Engineer: The target is a Tat pathway signal sequence domain protein from Streptomycetaceae: MSRNRARLAAAGAAVALAVTGASGVAVADTAPAAPTGSAVVHENTTFLKDSAVNGLVVIPLPSATPSYDGTAGFSATFPVAGGSVNLPAYYGNVQLGGGLLFINVFTGKSAVFKQLAFSADTWQLTGVPVDGTAPVALLDPAGATTVNRAGTTQTLSAADLQVDAEGAQYVDAKLNTSFFKAGQSVGSFSLTFTAGS

The starting binder is a nanobody, numbered sequentially rather than by an antibody scheme: EVQLVESGGGVVQPGGSLRLSCAASGFTVSDYVSYWYRQAAGIERELIASIHNELAGYYVDSVKGRFTISRDNSENTMYLQMNSLRAEDTGLYYCASSKKAKRPTPDIEIYWGQGTLVTVSS

A model of the two together, with the target as the first chain:
């Protein structure tokens, strides 16, 4: 029997509760509120220009919102829709609202992903193709990365966001293009996750 | 079987330094998330540092700038370099590890060392 093993639950205070032994003290009859927050992709100009020249358009779908700022450029904001994560301990997941639509105007092909999520276990953004059932790893936070926790709020800032090898292969095949490549920079990434009370 | 063995704890003066080591067996450290936890008397065990890959780490505010988590993958060993030690750093220090999952999970299976005592006193 391994006496050096335990399980920790992904929640703001759950690490402390799991460390003290038995399952944490649940307040009887009280369900936790839904988590809040957002994930933001700040898109780099080079990626946007190169994709446009190759006939590729990537559109965030509701409930995600695109925006433009004269200083920061283009971004897409995806609301937190659920999940449980412990970013300092690198486990759990964050469910994100919205979706992603990829269009190749040269071939007329498209791909749509929904059920977007960030996995702290694998350090990946994933989406489920609307014509499939399994998540595809789409994007990888990379570069200089900061993780913080203040109370029930956790934050992640990654200086780079790169196309995952699985995502590149999947989207290239679906769109009949060779534009997407593993490690290709699309911008930067931030995430704010606040556990429900 | 997974085993973690800490070493390097001891008694040190305030302002001093210690380097804790944690030798891992039964797994490859680069396939795992590495952690250091601290437990002071009368306080629950606290995550103080963690590392998922060599480019990023987490540190609790009370140790930022003073402590550094690192790994030597060729020796399958984790380290905690502790500088500018304070009396408040006194406690039992545990290394820990959790296997990187191939898909998201709401909880983790974490493996603990037995702990090494650090005492900061004049």
């Amino acid at each position: 029997m391994s006496r050096n093993r335990a399980r920790l639950a992904a929640a703001g205070a759950a690490v402390a509760l799991a460390v003290t032994g038995a399952s944490g003290v649940a307040v009887a009859d009280t369900a936790p509120a839904a988590p809040t927050g957002s994930a933001v992709v700040h898109e780099n100009t080079t990626f946007l220009k190169d994709s446009a020249v190759n006939g590729l358009v990537v559109i965030p779908l509701p409930s995600a919102t695109p925006s433009y700022d004269g200083t920061a450029g283009f971004s897409a904001t995806f609301p937190v829709a659920g999940g449980s994560v412990n970013l300092p301990a690198y486990y759990g997941n964050v469910q994100l609202g919205g979706g992603l639509l990829f269009i190749n105007v040269f071939t007329g092909k498209s791909a749509v992903f929904k059920q977007l999520a960030f996995s702290a276990d694998t350090w990946q953004l994933t989406g489920v193709p609307v014509d499939g059932t399994a998540p595809v790893a789409l994007l990888d936070p990379a570069g200089a990365t900061t993780v913080n926790r203040a109370g029930t709020t956790q934050t992640l800032s990654a200086a780079d966001l790169q196309v995952d090898a699985e995502g590149a292969q999947y989207v290239d095949a679906k769109l009949n293009t060779s534009f997407f490549k593993a490690g290709q920079s699309v911008g930067s990434f931030s995430l704010t996750f606040t556990a429900g009370s | 079987e997974v085993q973690l063995v800490e070493s390097g704890g001891g008694v040190v003066q305030p302002g001093g330094s210690l380097r804790l080591s944690c030798a891992a067996s039964g797994f490859t450290v680069s396939d795992y998330v590495s952690y250091w936890y601290r437990q002071a008397a009368g306080i629950e065990r606290e995550l103080i540092a963690s590392i998922h890959n060599e480019l990023a780490g987490y540190y609790v505010d009370s140790v930022k700038g003073r402590f550094t988590i690192s790994r030597d993958n060729s020796e399958n060993t984790m380290y905690l370099q502790m500088n500018s030690l304070r009396a408040e750093d006194t406690g039992l220090y545990y290394c820990a590890s959790s296997k990187k999952a191939k898909r998201p999970t709401p909880d983790i299976e974490i493996y603990w060392g037995q702990g090494t005592l650090v005492t900061v006193s004049s």

Where does it sit?

Analyst: All structures and outcomes here are computed, not measured. The binder's CDR1, CDR2 and nearby framework gather around target Pro88, Ala89 and Tyr90, with CDR2 also reaching Asp121, Thr145 and Val147. CDR3 follows the target's N-terminal strand and touches its Tyr91 and Asp121.

Engineer: What does the binder mutation Leu55→Asp do? This CDR2 leucine has no lasting contact.

Analyst: Predicted affinity is higher, and this candidate becomes the working design. Asp55 rests against target Gly143 and forms a backbone hydrogen bond with Thr145, while binder Pro106 loses its bond to target Ala10. CDR2 may simply settle closer.

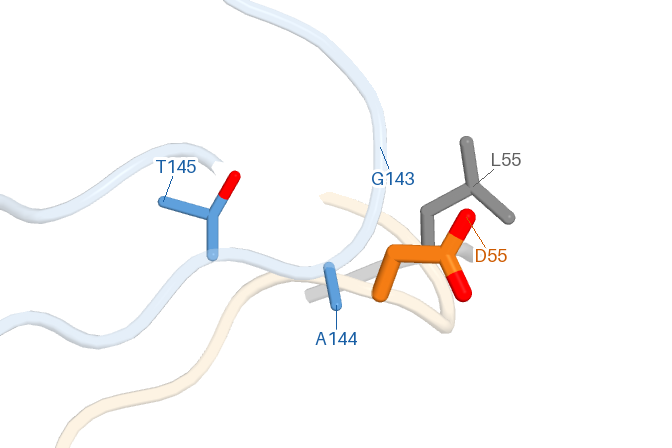
Leu55→Asp, with the old side chain gray, the new one orange, and target Gly143, Ala144 and Thr145 blue. Here and below, any dashes link polar atoms that lie close in one sampled model; the text counts only contacts that most of the models share.

Engineer: And Gly57→Thr? The glycine only grazes target Tyr90 and Thr145 through Val147.

Analyst: By the model, this candidate is much more likely to bind, so the mutation stays. Thr57 pairs its backbone with target Val147, and binder Ser50 gains hydrogen bonds to target Tyr90. Replacing a flexible glycine with a strand-favoring residue probably steadies this segment.

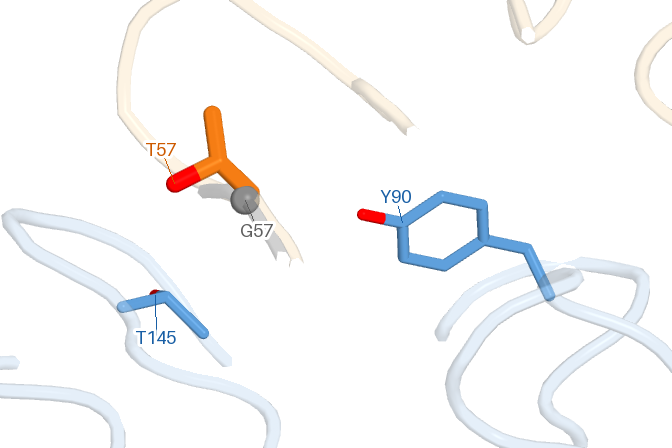
Gly57→Thr beside target Tyr90 and Thr145.

Engineer: Binder Ala56 touches target Thr145, and its backbone bonds to Tyr90. What about Ala56→Tyr?

Analyst: Predicted affinity is far lower, and alanine stays. No reliable pose emerges, though a plausible explanation is that the ring cannot fit where a methyl group does.

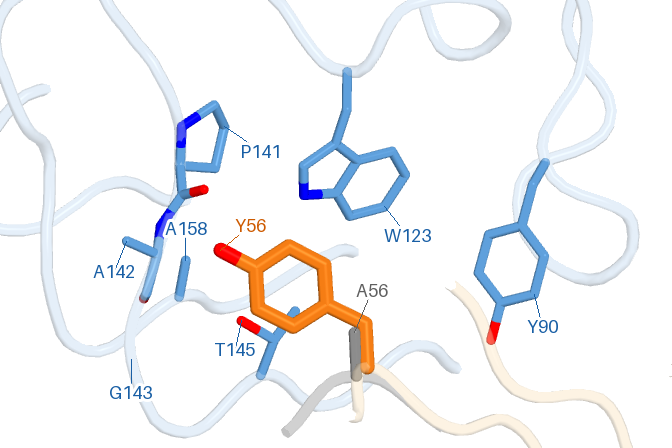
Ala56→Tyr laid onto the earlier pose, near target Tyr90, Trp123 and Thr145.

Engineer: What if Asp55→Leu restores the leucine? Asp55 still contacts target Gly143 and Thr145.

Analyst: Predicted affinity is about the same, and Asp55 remains. Leucine keeps both contacts, although neighboring hydrogen bonds rearrange. With Thr57 present, the side chain at 55 seems to matter little.

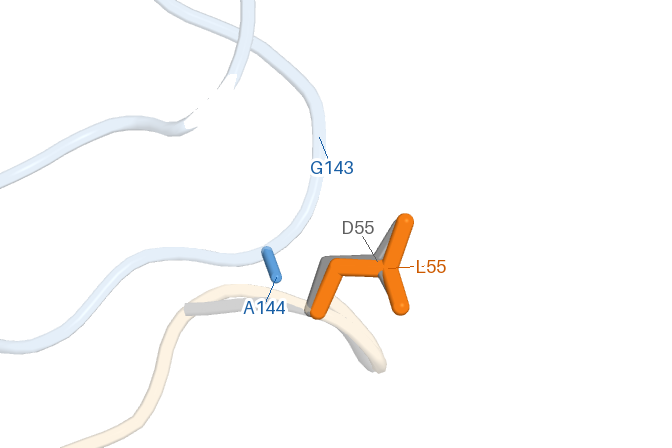
Asp55→Leu beside target Gly143 and Ala144.

Engineer: How does Tyr58→Val fare? The tyrosine lies against target Pro88, Val147 and Asn148.

Analyst: The model makes it much less likely to bind, so Tyr58 is retained. The candidate cannot be placed with confidence. Valine is probably too short to cover the surface under the ring.

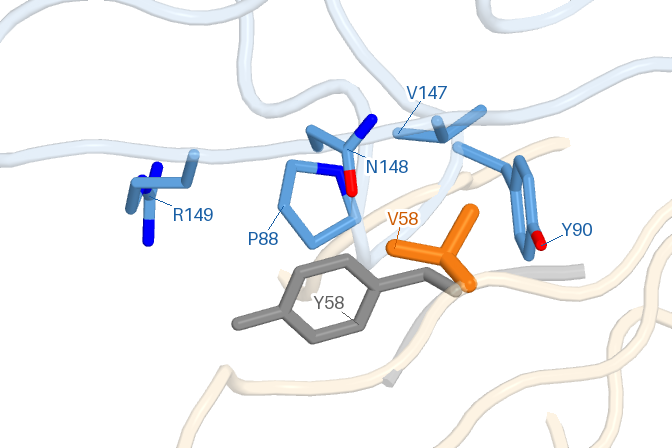
Tyr58→Val laid onto the earlier pose, near target Pro88, Val147 and Asn148.

Engineer: In CDR3, Pro104 brushes target Ser119, Asp121 and Thr122. What follows from Pro104→Leu?

Analyst: Lower predicted affinity, so the working design keeps proline. Leucine only skims target Asp121. Such faint contacts explain little, but proline's rigidity may help shape the loop.

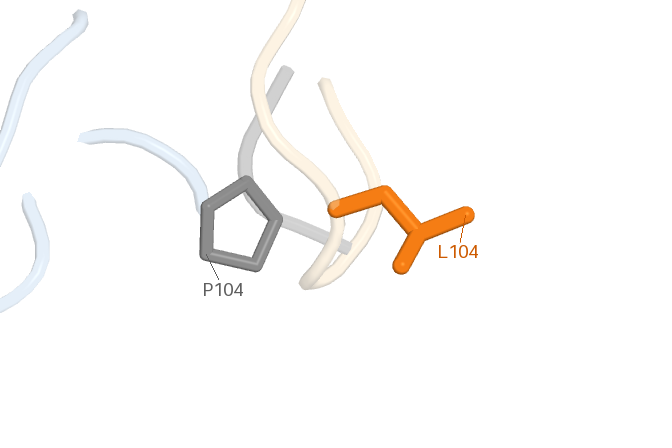
Pro104→Leu, with the old binder laid onto the new pose and no target residue close enough to draw.

Engineer: What about His52→Arg in CDR2? The histidine sits against target Tyr90 and Trp123.

Analyst: This candidate is more likely to bind, by the model, and becomes the working design. Arg52 keeps both aromatic neighbors and hydrogen-bonds to the backbone of target Asp121, as binder Ala101 now does too. Contacts around target Tyr90 also rearrange. Arginine's length likely lets it lie along the rings while donating a bond beyond them.

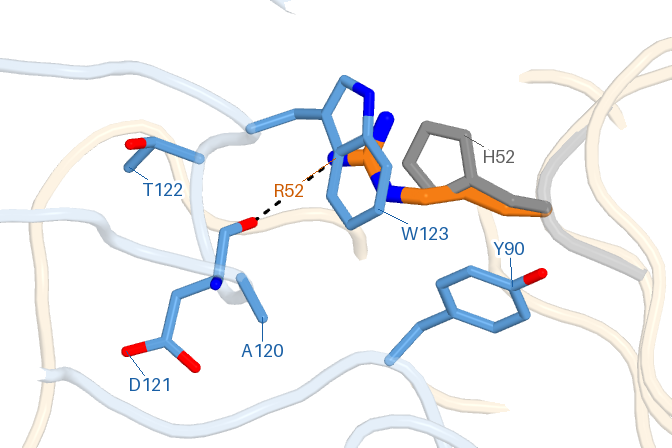
His52→Arg, with the old binder laid onto the new pose, near target Tyr90, Asp121 and Trp123.

Engineer: Binder Ile110 touches target Ala6. Does Ile110→Leu matter?

Analyst: Predicted affinity hardly moves, and isoleucine stays. Leucine holds no consistent contact, suggesting that the packing against Ala6 contributes little.

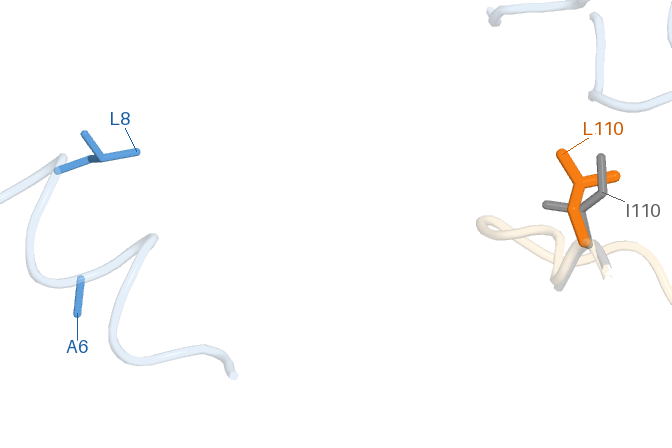
Ile110→Leu beside target Ala6 and Leu8.

Engineer: And Glu109→Gln, where the glutamate leans on target Arg5?

Analyst: The model finds it about as likely to bind, so it is not adopted. The pose shifts and Gln109 has no stable partner. The negative charge appears dispensable, even beside an arginine.

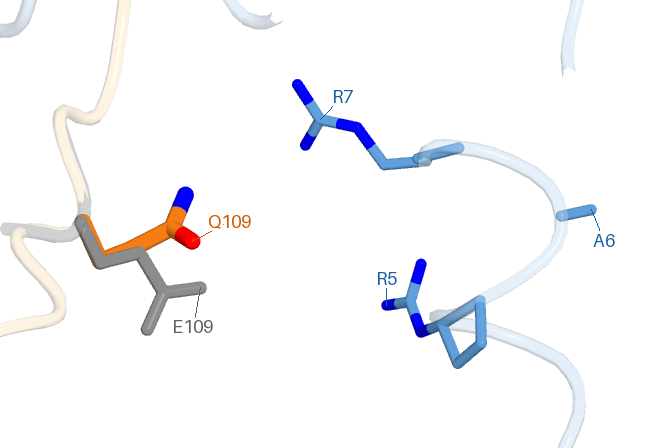
Glu109→Gln beside target Arg5, Ala6 and Arg7.

Engineer: Binder Asp107 has only glancing contact with target Arg7 and Leu8. What does Asp107→Ile do?

Analyst: It leaves predicted affinity essentially unchanged, and aspartate remains. Isoleucine finds no steady contact, so its hydrophobic side chain presumably has little to bury itself against.

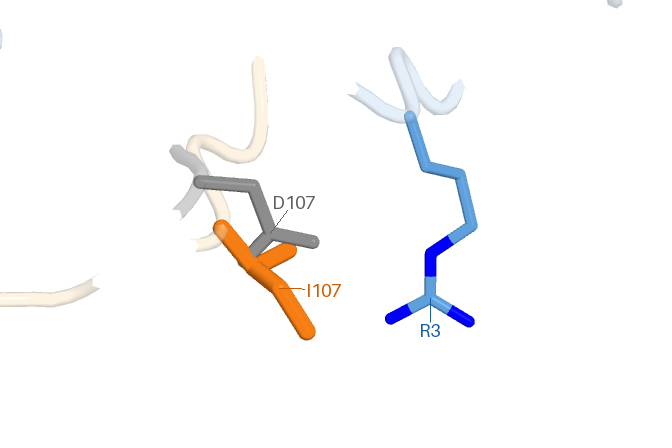
Asp107→Ile, with the old binder laid onto the new pose, near target Arg3.

Engineer: What of Ala101→Pro? The alanine touches target Asp121, and their backbones share a hydrogen bond.

Analyst: Predicted affinity holds level, and the working design keeps alanine. Proline, which has no amide hydrogen, preserves the packing but not the bond. Either that bond is worth little or a stiffer loop compensates.

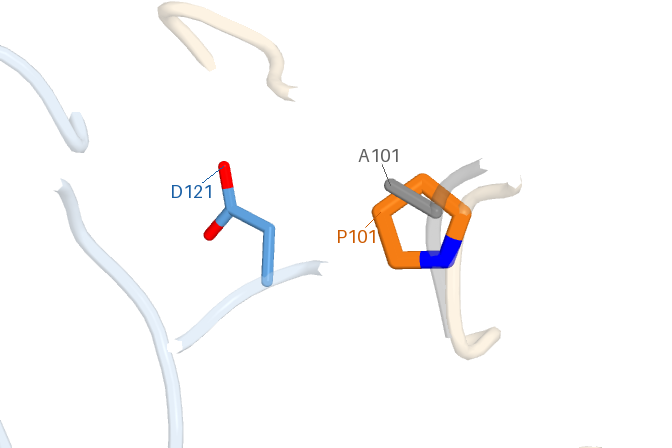
Ala101→Pro beside target Asp121.

Engineer: Binder Tyr58 now rests on target Pro88 and Val147. How about Tyr58→Met?

Analyst: Predicted affinity falls sharply, so tyrosine stays. Methionine touches the same residues, and contacts even appear elsewhere, so the contacts alone do not explain the drop. Taken with valine, it suggests that this surface prefers a broad, rigid ring to an aliphatic chain.

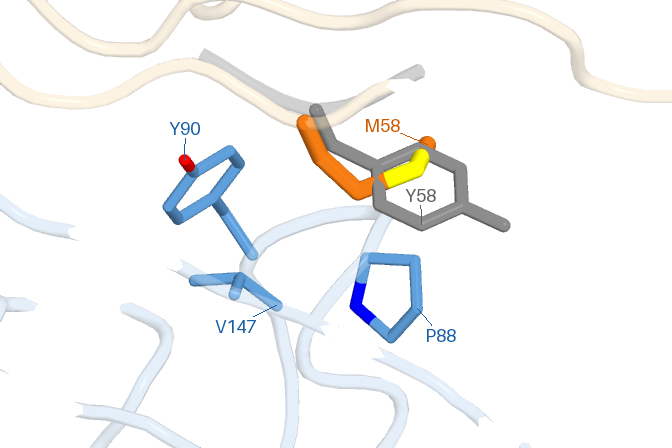
Tyr58→Met beside target Pro88, Tyr90 and Val147.

Engineer: And Tyr111→His? That CDR3 tyrosine has no persistent contact in the working design.

Analyst: By the model, binding is about equally likely, and the mutation is left out. Histidine also lacks a steady partner, as fits a position at the margin of the interface.

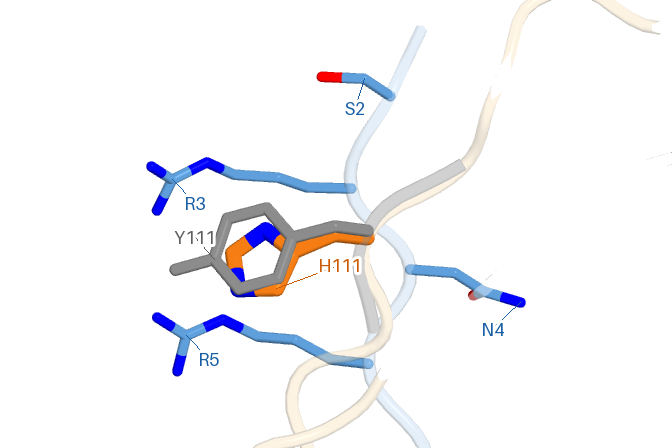
Tyr111→His near target Ser2, Arg3, Asn4 and Arg5.

Engineer: Binder Ile108 lies against target Tyr91. What happens with Ile108→Gln?

Analyst: There is no clear change in predicted affinity, so Ile108 remains. Glutamine keeps the packing, and both it and binder Thr105 gain hydrogen bonds from their backbones to Tyr91. These may merely offset the loss of a hydrophobic side chain.

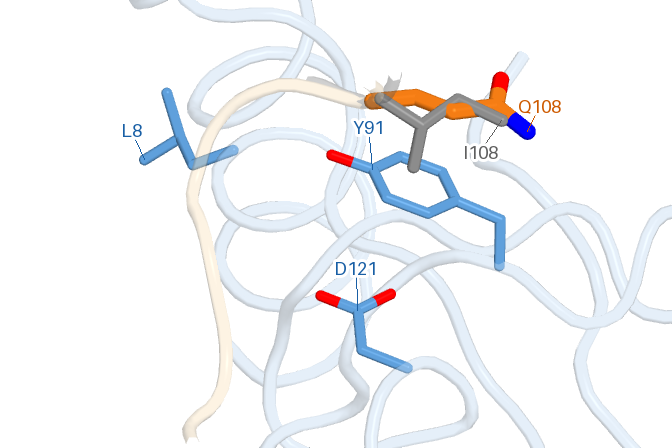
Ile108→Gln among target Leu8, Tyr91 and Asp121.

Engineer: What does Tyr111→Leu do, starting from that same unengaged tyrosine?

Analyst: Predicted affinity is similar, and tyrosine is kept. Leucine reaches target Arg3, apparently to little effect. As with histidine, the position looks tolerant.

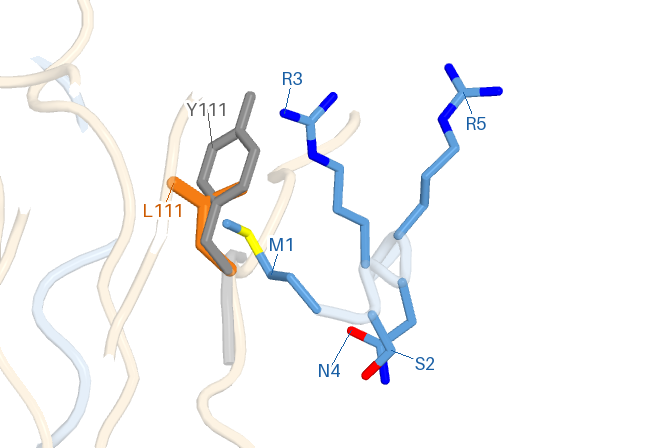
Tyr111→Leu near target Met1 through Arg5.

Engineer: Binder Arg52 lies along target Tyr90 and Trp123 and bonds to the Asp121 backbone. How does Arg52→Phe compare?

Analyst: It is far less likely to bind, by the model, and arginine stays. Phenylalanine still meets both rings, but its side chain cannot donate a hydrogen bond, and binder Ala101 also loses its bond to target Asp121. Since polar histidine trails arginine by less, this spot seems to want polarity as well as packing.

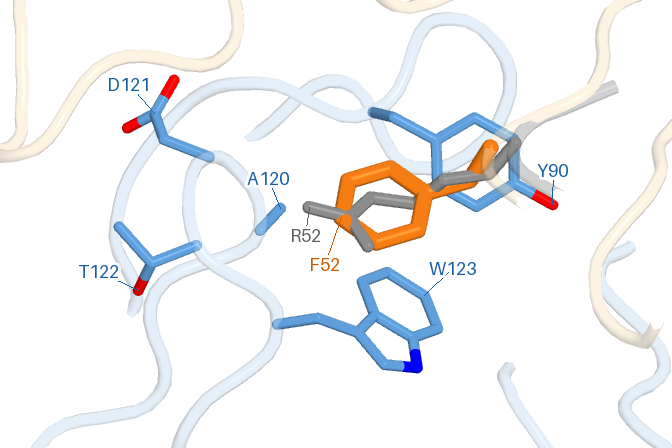
Arg52→Phe beside target Tyr90, Asp121 and Trp123.

Engineer: Which design ranks highest overall?

Analyst: The one carrying Leu55→Asp/Gly57→Thr/His52→Arg, with a confidently modelled interface and far higher predicted affinity than the start: EVQLVESGGGVVQPGGSLRLSCAASGFTVSDYVSYWYRQAAGIERELIASIRNEDATYYVDSVKGRFTISRDNSENTMYLQMNSLRAEDTGLYYCASSKKAKRPTPDIEIYWGQGTLVTVSS

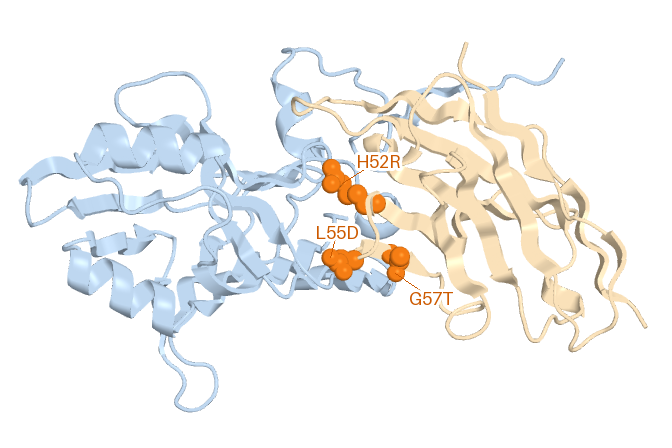
The whole final complex, with the target pale blue, the binder pale orange, and the side chains that differ from the start as orange spheres.

Engineer: So what does this target want from a binder?

Analyst: The predictions favor a CDR2 fitted closely to target Pro88, Tyr90, Trp123 and Thr145 through Val147. In the binder, that means a long hydrogen-bond donor such as arginine at 52, a small residue at 56, threonine over glycine at 57, and the tyrosine ring at 58. With Thr57 in place, either aspartate or leucine serves at 55. Binder Val33, Tyr35, Leu47 and Ser50 also cover target Pro88 through Tyr90, though no candidate tests them.

In CDR3, the predictions favor keeping Pro104, while the mutations at 101 and 107 through 111 make little difference. The changes they most strongly disfavor are bulk at 56, an aliphatic replacement at 58, and a nonpolar ring at 52.